Target: DUF3846 domain-containing protein from Hyphomicrobiales, with the sequence MMPGTMIFIDTDGHRDERTLKAAPKLEELQKMVGGYIQLVPLFSRVAHSSGMQKCVVLCNEDGKNLNMPLNREATRLWQLSAGKAPIQDVLVGPIVILFGDPSFMEAL

Starting nanobody, numbered sequentially along the chain: EVQLVESGGGQVETGGSLRLSCQASGSSLSLYSPAWFRQRPGKEREFVATIGRYTGSQTYGSSVKGRFTISRDNAKSTVYLQMNSLKPEDTAVYYCYAGSFTSESWGQGTQVTVSS

Backbone model:
Amino acid sequence: MMPGTMIFIDTDGHRDERTLKAAPKLEELQKMVGGYIQLVPLFSRVAHSSGMQKCVVLCNEDGKNLNMPLNREATRLWQLSAGKAPIQDVLVGPIVILFGDPSFMEAL
Amino acid sequence: EVQLVESGGGQVETGGSLRLSCQASGSSLSLYSPAWFRQRPGKEREFVATIGRYTGSQTYGSSVKGRFTISRDNAKSTVYLQMNSLKPEDTAVYYCYAGSFTSESWGQGTQVTVSS
Repeated sequence: MMPGTMIFIDTDGHRDERTLKAAPKLEELQKMVGGYIQLVPLFSRVAHSSGMQKCVVLCNEDGKNLNMPLNREATRLWQLSAGKAPIQDVLVGPIVILFGDPSFMEAL
Repeated sequence: EVQLVESGGGQVETGGSLRLSCQASGSSLSLYSPAWFRQRPGKEREFVATIGRYTGSQTYGSSVKGRFTISRDNAKSTVYLQMNSLKPEDTAVYYCYAGSFTSESWGQGTQVTVSS
């Protein structure tokens, strides 16, 4: 069993956190972000109740061209992950944060 | 793991053009979402451009939109940044980036210097 955590953050502030037994499929991730996925660069850590977690974060690869709304919470978390080297950019649309055991992360 | 090497940097006058190339090796570039970042003197690394892995959709930083164009050639495993109408504030080290689900790769950077 490959435990992992998936955190969904929508543009209206709604969050959903799930414990996953297996890595989600590409189709499921694409439905969650509303299109083709893109890795968010330099968003590799997130604070969690279980401590600082090494993660990957996915967004809609076309979100800005589709004029998706600003995701304030995702942007805030992105800047926190960047720490002393902030990115001059924002995230739009819903995003998905994934972290877990090395085997879960490699199955993605 | 993909390895990235940038080239095409150099000195150019204000209003000039340069084309940066980023050659990928070790893995197929088609598995990655490529991007360009830059670091201006005394500044933090900033986003310049990306091209979507699946759709080829192009996104640009506000300071370069309309002047820079990102493109890719998967057959040559190469990502390009065409830089037109260059300004002194574009002086920076330009970094190629490629990300997948589980990894990120960065090039060593290429210097672009725009003189007035």

All structures and outcomes come from a prediction model rather than measurement, and real binding may differ.

## Trial 1: Ser33Tyr

Ser33, in the binder's CDR1, only grazes target Gln38. The model suggests that Ser33Tyr enhances recognition of the target, and the variant becomes the parent, the design on which further mutations are made. Tyrosine packs against target Gln38 and Leu39, which probably outweighs the loss of the hydrogen bond from binder Thr50 to Gln38.

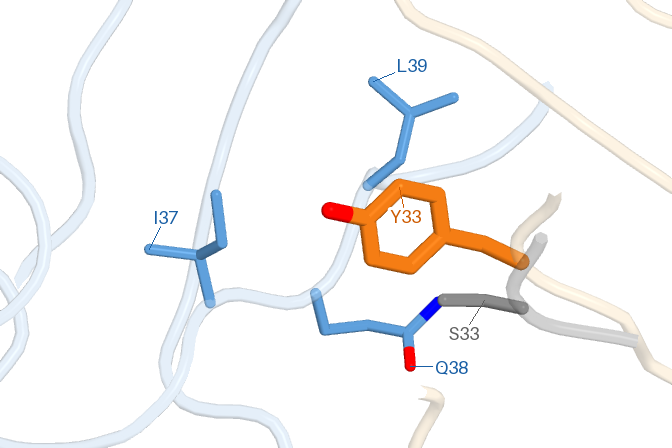
Ser33Tyr, with the old side chain in gray, the new one in orange and target Ile37, Gln38 and Leu39 in blue. The close-ups each come from a single predicted structure, whose polar contacts are dashed; some don't hold up in repeat predictions, and the text doesn't count them.

## Trial 2: Arg53Gly

Binder Arg53, in CDR2, hydrogen-bonds through its backbone to target Glu61. Arg53Gly is expected to weaken the complex greatly and is discarded. The variant has no reliable placement on the target. Glycine can make the same backbone bond, so added loop flexibility may be responsible.

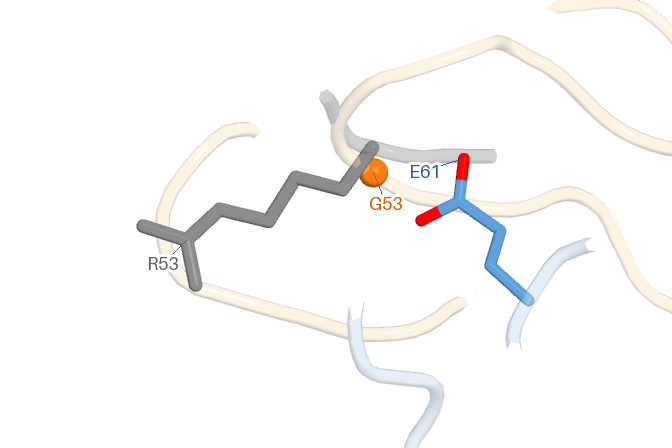
Arg53Gly beside target Glu61.

## Trial 3: Gly52Ala

Gly52, in CDR2, lightly contacts target Gln38 and Glu61. Assessed against the target, Gly52Ala shows a predicted loss in affinity and is dropped. Alanine rests on Glu61 and binder Ser62 bonds to target Gln88, but binder Phe47, Tyr54 and Thr55 lose packing on target Asp89, Ile37 and Tyr36, respectively. Even a methyl group seems to shift the binder.

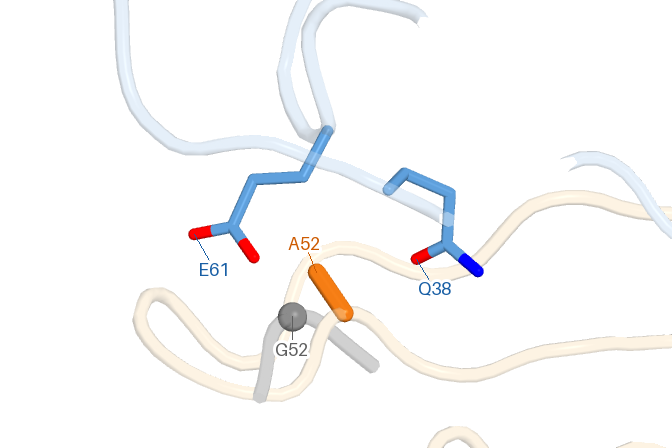
Gly52Ala with target Gln38 and Glu61.

## Trial 4: Thr59Phe

Thr59, in CDR2, lies against target Lys64. In modelled binding, Thr59Phe underperforms the parent, which is retained. The ring keeps Lys64 and reaches target Glu61, while binder Tyr54 leaves target Ile37. A large nonpolar group may be a poor match for this charged patch.

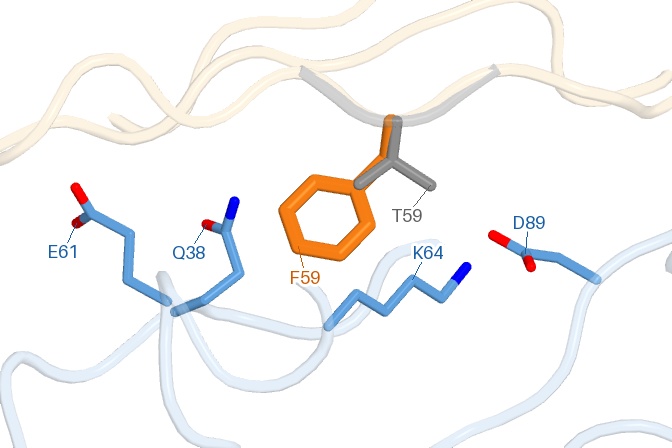
Thr59Phe near target Gln38, Glu61, Lys64 and Asp89, with the parent overlaid on the variant's pose.

## Trial 5: Tyr33Asp

Binder Tyr33 packs against target Gln38 and Leu39. Tyr33Asp is predicted to bind on par with the parent, so tyrosine stays. Aspartate keeps Gln38 and hydrogen-bonds to the Leu39 backbone, but lies near the like charge of target Glu61, and these effects may cancel. Binder Phe101 also trades target Leu39 for Val56.

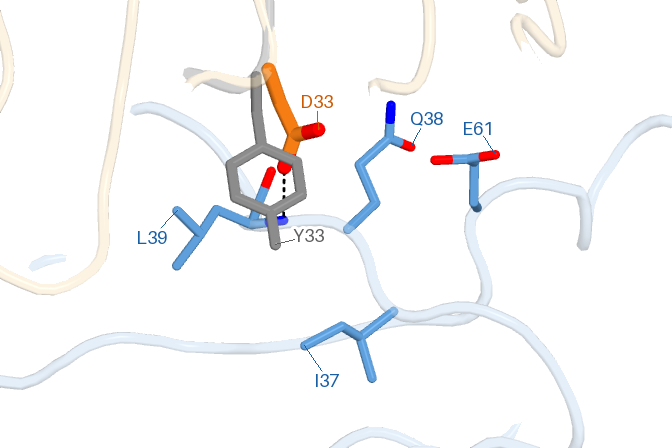
Tyr33Asp with target Ile37, Gln38, Leu39 and Glu61.

## Trial 6: Gly52Ile

Gly52Ile puts a branched side chain where the binder's glycine skims target Gln38 and Glu61. For predicted binding, the mutation is very harmful, and it is not kept. The model finds no dependable pose, plausibly because isoleucine does not fit.

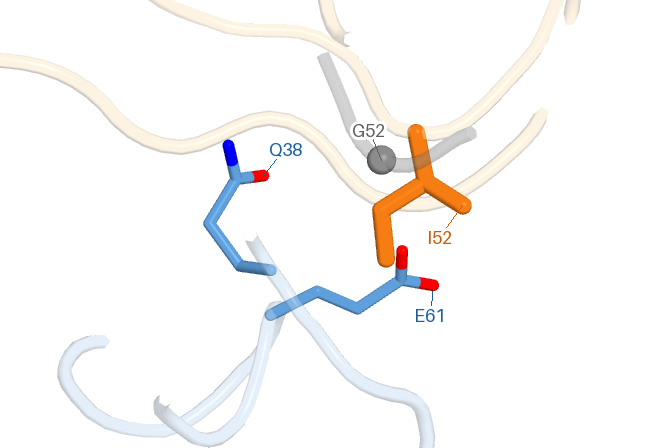
Gly52Ile overlaid on the parent's pose, near target Gln38 and Glu61.

## Trial 7: Gly99Asp

Gly99, in CDR3, makes marginal contact with target Leu39. The model suggests that Gly99Asp hinders recognition, and the parent stands. Aspartate packs against Leu39, but binder Phe47 and Thr59 separate from target Asp89 and Lys64, respectively. Holding a short, charged side chain against leucine probably carries a desolvation cost.

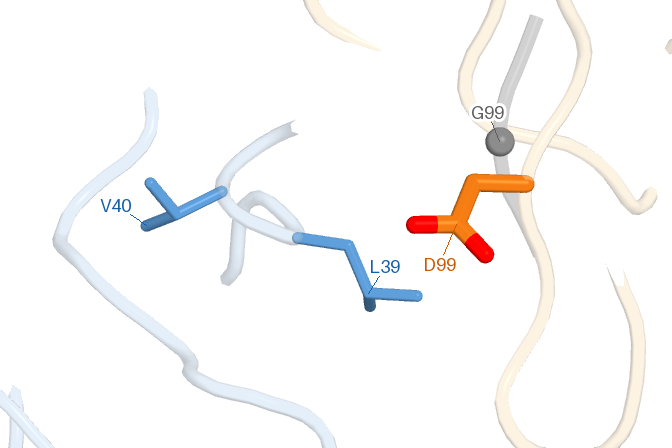
Gly99Asp beside target Leu39 and Val40.

## Trial 8: Gly56Arg

Gly56, in CDR2, just brushes target Glu61. Gly56Arg is expected to weaken the complex and is set aside. Arginine engages Glu61 no further, while binder Thr50 regains its bond to target Gln38 and binder Tyr54 loses target Ile37. These contacts give no clear explanation, although the loop may favor a shape that glycine adopts easily.

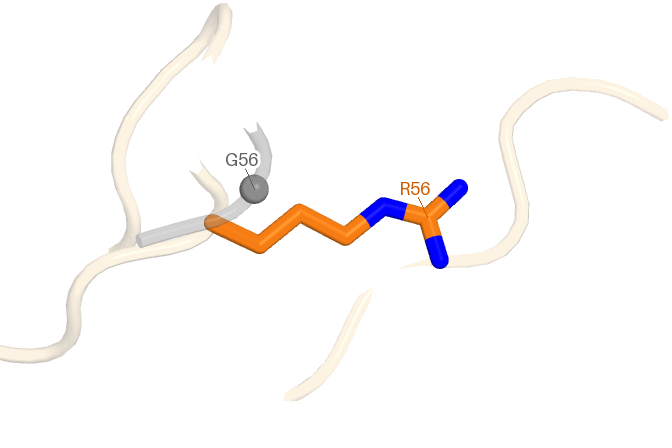
Gly56Arg, with no target residue near enough to draw.

## Trial 9: Phe101Trp

Phe101, in CDR3, sits among target Ile37, Leu39, Leu58 and Leu108. Phe101Trp gives a large computed loss in affinity and is rejected. No trustworthy pose emerges, and the larger indole may overfill this hydrophobic pocket.

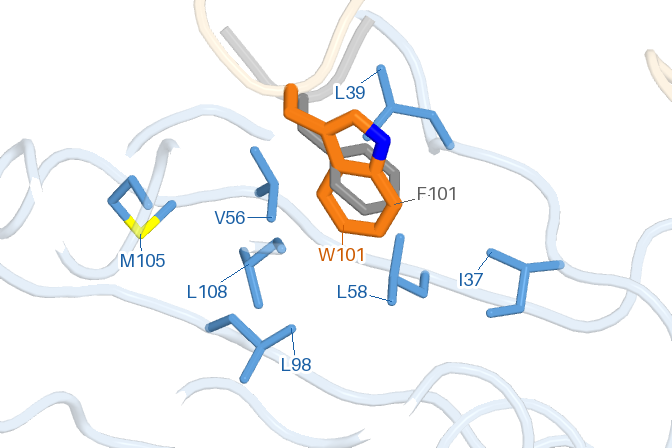
Phe101Trp among target Ile37, Leu39, Val56, Leu58, Leu98, Met105 and Leu108.

## Trial 10: Gly52His

Gly52His adds a polar ring where the binder's glycine scarcely meets target Gln38 and Glu61. Its modelled binding falls far below that of the parent, which remains. The variant cannot be placed with confidence, suggesting that polarity does not compensate for bulk here.

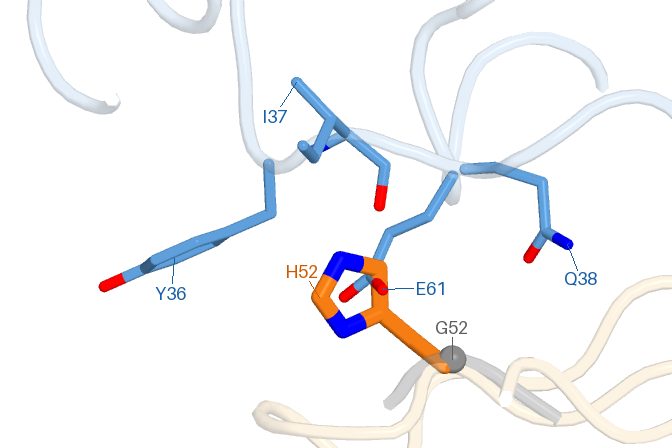
Gly52His overlaid on the parent's pose, with target Tyr36, Ile37, Gln38 and Glu61.

## Trial 11: Gly52Leu

Gly52Leu replaces the same glycine next to target Gln38 and Glu61. The variant is predicted to bind far more weakly than the parent and is dropped. Its pose is unresolved. Leucine branches farther from the backbone than isoleucine, yet apparently also lacks room.

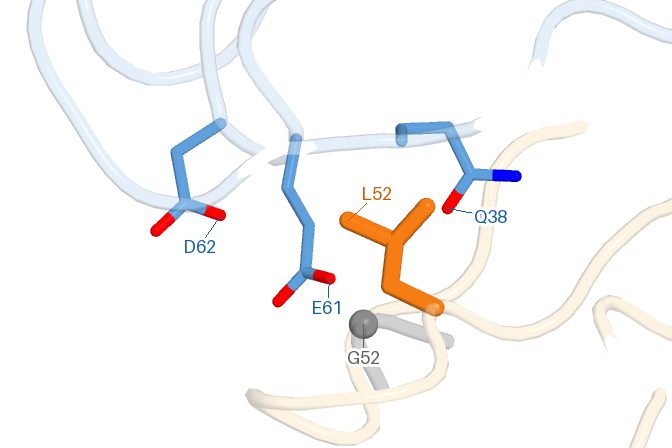
Gly52Leu with target Gln38, Glu61 and Asp62.

## Trial 12: Ser57Gln

Ser57, in CDR2, rests on target Asp62 and hydrogen-bonds to it and to Asn65. For computed binding, Ser57Gln is harmful, so serine stays. Glutamine touches target Glu61, Asp62 and Asn65 without those bonds, and binder Tyr54 and Trp106 lose target Ile37 and Leu42, respectively. The longer side chain probably overshoots its partners.

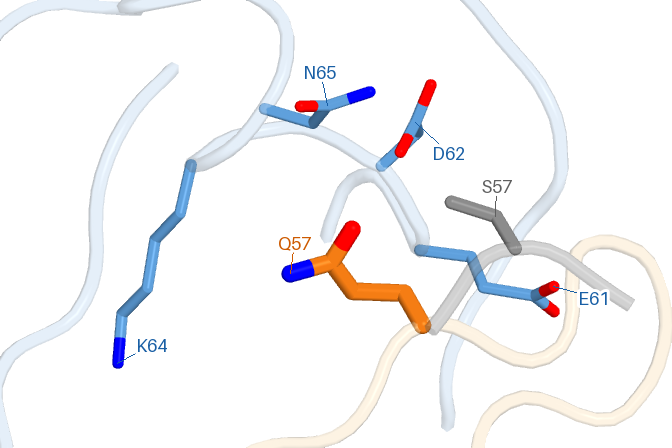
Ser57Gln with target Glu61, Asp62, Lys64 and Asn65.

## Trial 13: Thr55Phe

Thr55, in CDR2, packs against target Tyr36 and bonds to target Glu61 through both backbone and side chain. The model suggests that Thr55Phe severely hinders recognition, and it is discarded. With no reliable pose the cause is uncertain, but a wholly nonpolar side chain may be unsuitable beside this acidic loop.

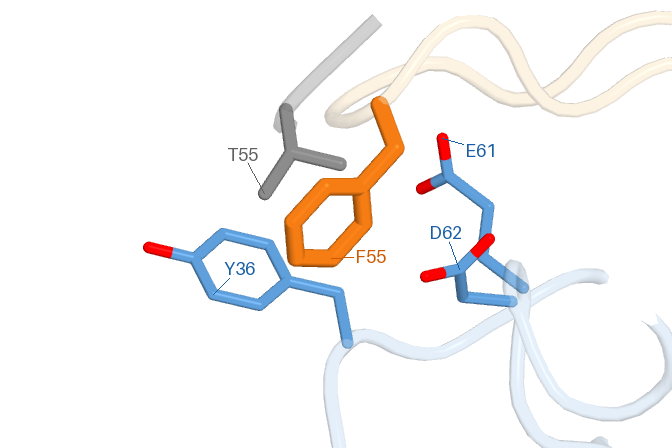
Thr55Phe with target Tyr36, Glu61 and Asp62.

## Trial 14: Thr55Arg

Thr55Arg replaces the same threonine, which contacts target Tyr36 and Glu61. The mutation is expected to strengthen the complex and is carried forward. Arginine keeps the Tyr36 packing and the backbone bond to Glu61, and its charge probably complements the acidic loop. Nearby, binder Tyr54 trades packing on target Glu61 for Leu26, binder Ser57 bonds to Glu61 instead of Asn65, and binder Arg53 loses its backbone bond.

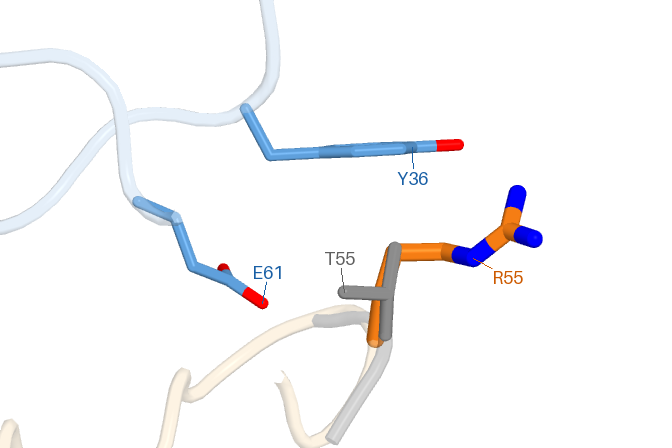
Thr55Arg beside target Tyr36 and Glu61.

## Trial 15: Arg53Gly

In this parent, binder Arg53 only grazes target Glu61. Arg53Gly again shows a large predicted loss in affinity and is not kept. Glycine hardly contacts target Gln38 and Glu61, framework contacts shift, binder Tyr54 loses target Leu26, and binder Ser57 loses its side-chain bond to Glu61. These changes do not explain so large an effect; arginine may contribute through loop shape or charge.

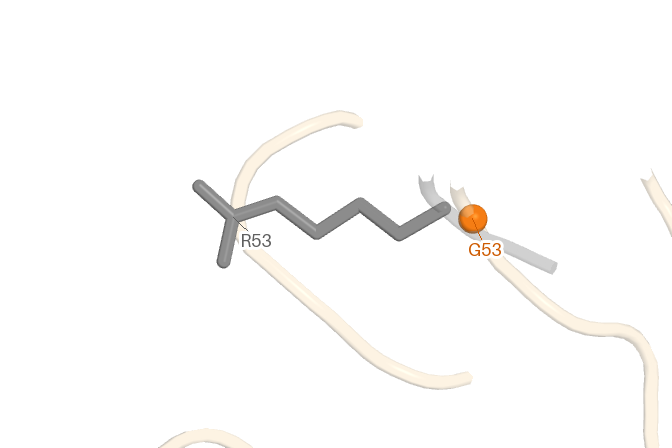
Arg53Gly, with no target residue within drawing range.

## Trial 16: Gly99Arg

Binder Gly99 only brushes target Leu39. In modelled binding, Gly99Arg far outperforms the parent and replaces it. Arginine packs against target Leu39 and Val56 and hydrogen-bonds to the backbone of target Cys55. Unlike aspartate, it can presumably cover nonpolar surface with its long stem while its charged tip reaches a polar partner. Among other shifts, binder Tyr33 gains target Ile37 and binder Phe47 gains target Pro41, while binder Tyr54 loses target Leu26.

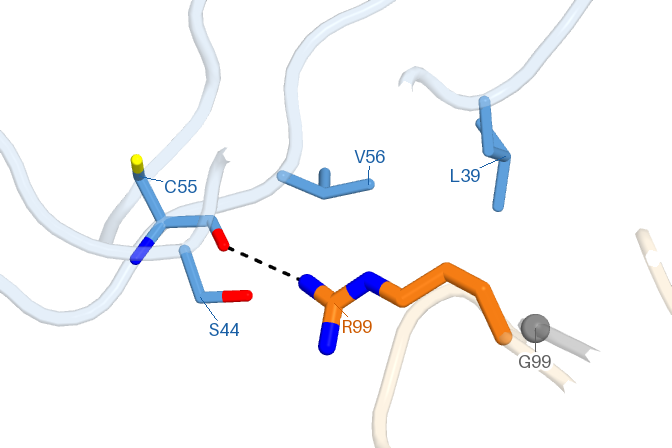
Gly99Arg with target Leu39, Ser44, Cys55 and Val56.

## Trial 17: Arg55Tyr

Binder Arg55 now forms a salt bridge with target Asp62, alongside its contacts with Tyr36 and Glu61. Arg55Tyr is predicted to bind about as well as the parent, which is retained. Tyrosine packs against these same residues and keeps the backbone bond. This packing and gains elsewhere, including a bond from binder Arg99 to target Ser44, may offset the lost salt bridge.

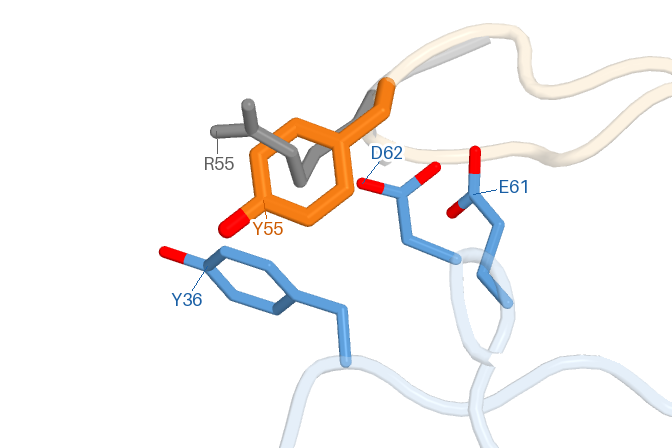
Arg55Tyr with target Tyr36, Glu61 and Asp62.

## Trial 18: Arg55His

Arg55His replaces the same arginine, which engages target Tyr36, Glu61 and Asp62. For predicted binding, the mutation is essentially inconsequential, and arginine stays. Histidine preserves the Tyr36 packing and backbone bond, and its hydrogen bond to Asp62 plausibly substitutes for the salt bridge.

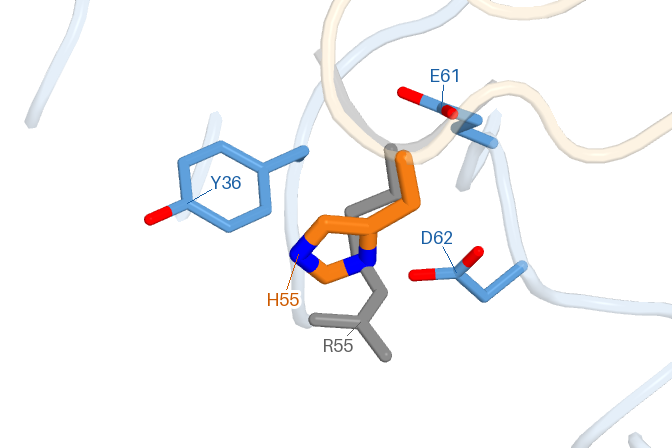
Arg55His beside target Tyr36, Glu61 and Asp62.

## Trial 19: Phe101Leu

Binder Phe101 contacts target Ile37, Leu39, Val56, Leu58 and Leu108. The model suggests that Phe101Leu strongly hinders recognition, and the parent stands. Leucine no longer reaches Ile37 or Leu58 and probably underfills the pocket. Binder Thr102 also loses target Met105, although binder Trp106 gains target Leu42.

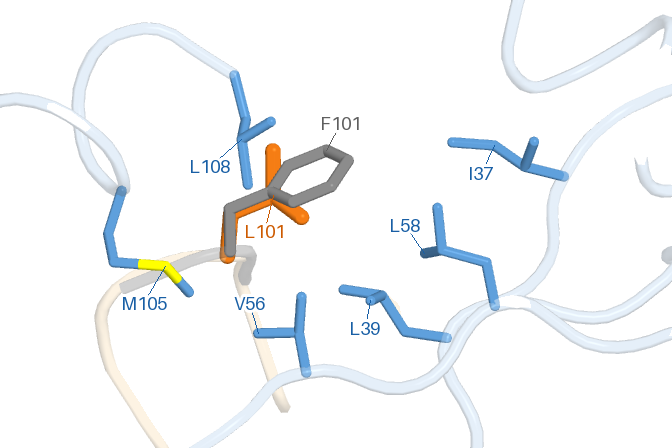
Phe101Leu among target Ile37, Leu39, Val56, Leu58, Met105 and Leu108.

## Final design and target preferences

The best design is Ser33Tyr/Thr55Arg/Gly99Arg, which has a confidently modelled interface and far better predicted binding than the start.

Final sequence: EVQLVESGGGQVETGGSLRLSCQASGSSLSLYYPAWFRQRPGKEREFVATIGRYRGSQTYGSSVKGRFTISRDNAKSTVYLQMNSLKPEDTAVYYCYARSFTSESWGQGTQVTVSS

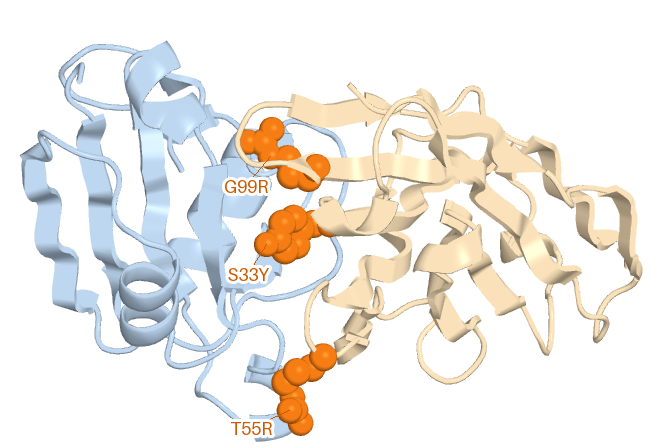
The whole final complex, with the target in pale blue, the binder in pale orange and the mutated side chains as orange spheres.

On the target's hydrophobic surface around Ile37, Leu39 and Val56, the predictions favor closely fitted packing. Binder position 101 prefers phenylalanine to either tryptophan or leucine. Position 99 benefits from arginine, with its long stem and hydrogen-bonding tip, whereas aspartate is unfavorable. Position 33 favors a side chain that reaches target Gln38 and Leu39, as both tyrosine and aspartate do.

At the target's acidic Glu61 and Asp62, the predictions favor a close-lying CDR2 that hydrogen-bonds through its backbone. Binder position 55 suits a side chain that combines packing on target Tyr36 with a polar group, such as arginine, tyrosine or histidine, and position 57 prefers serine to the longer glutamine. The binder changes to avoid are adding a side chain at Gly52, replacing Arg53 with glycine, and placing arginine at 56 or phenylalanine at 55 or 59.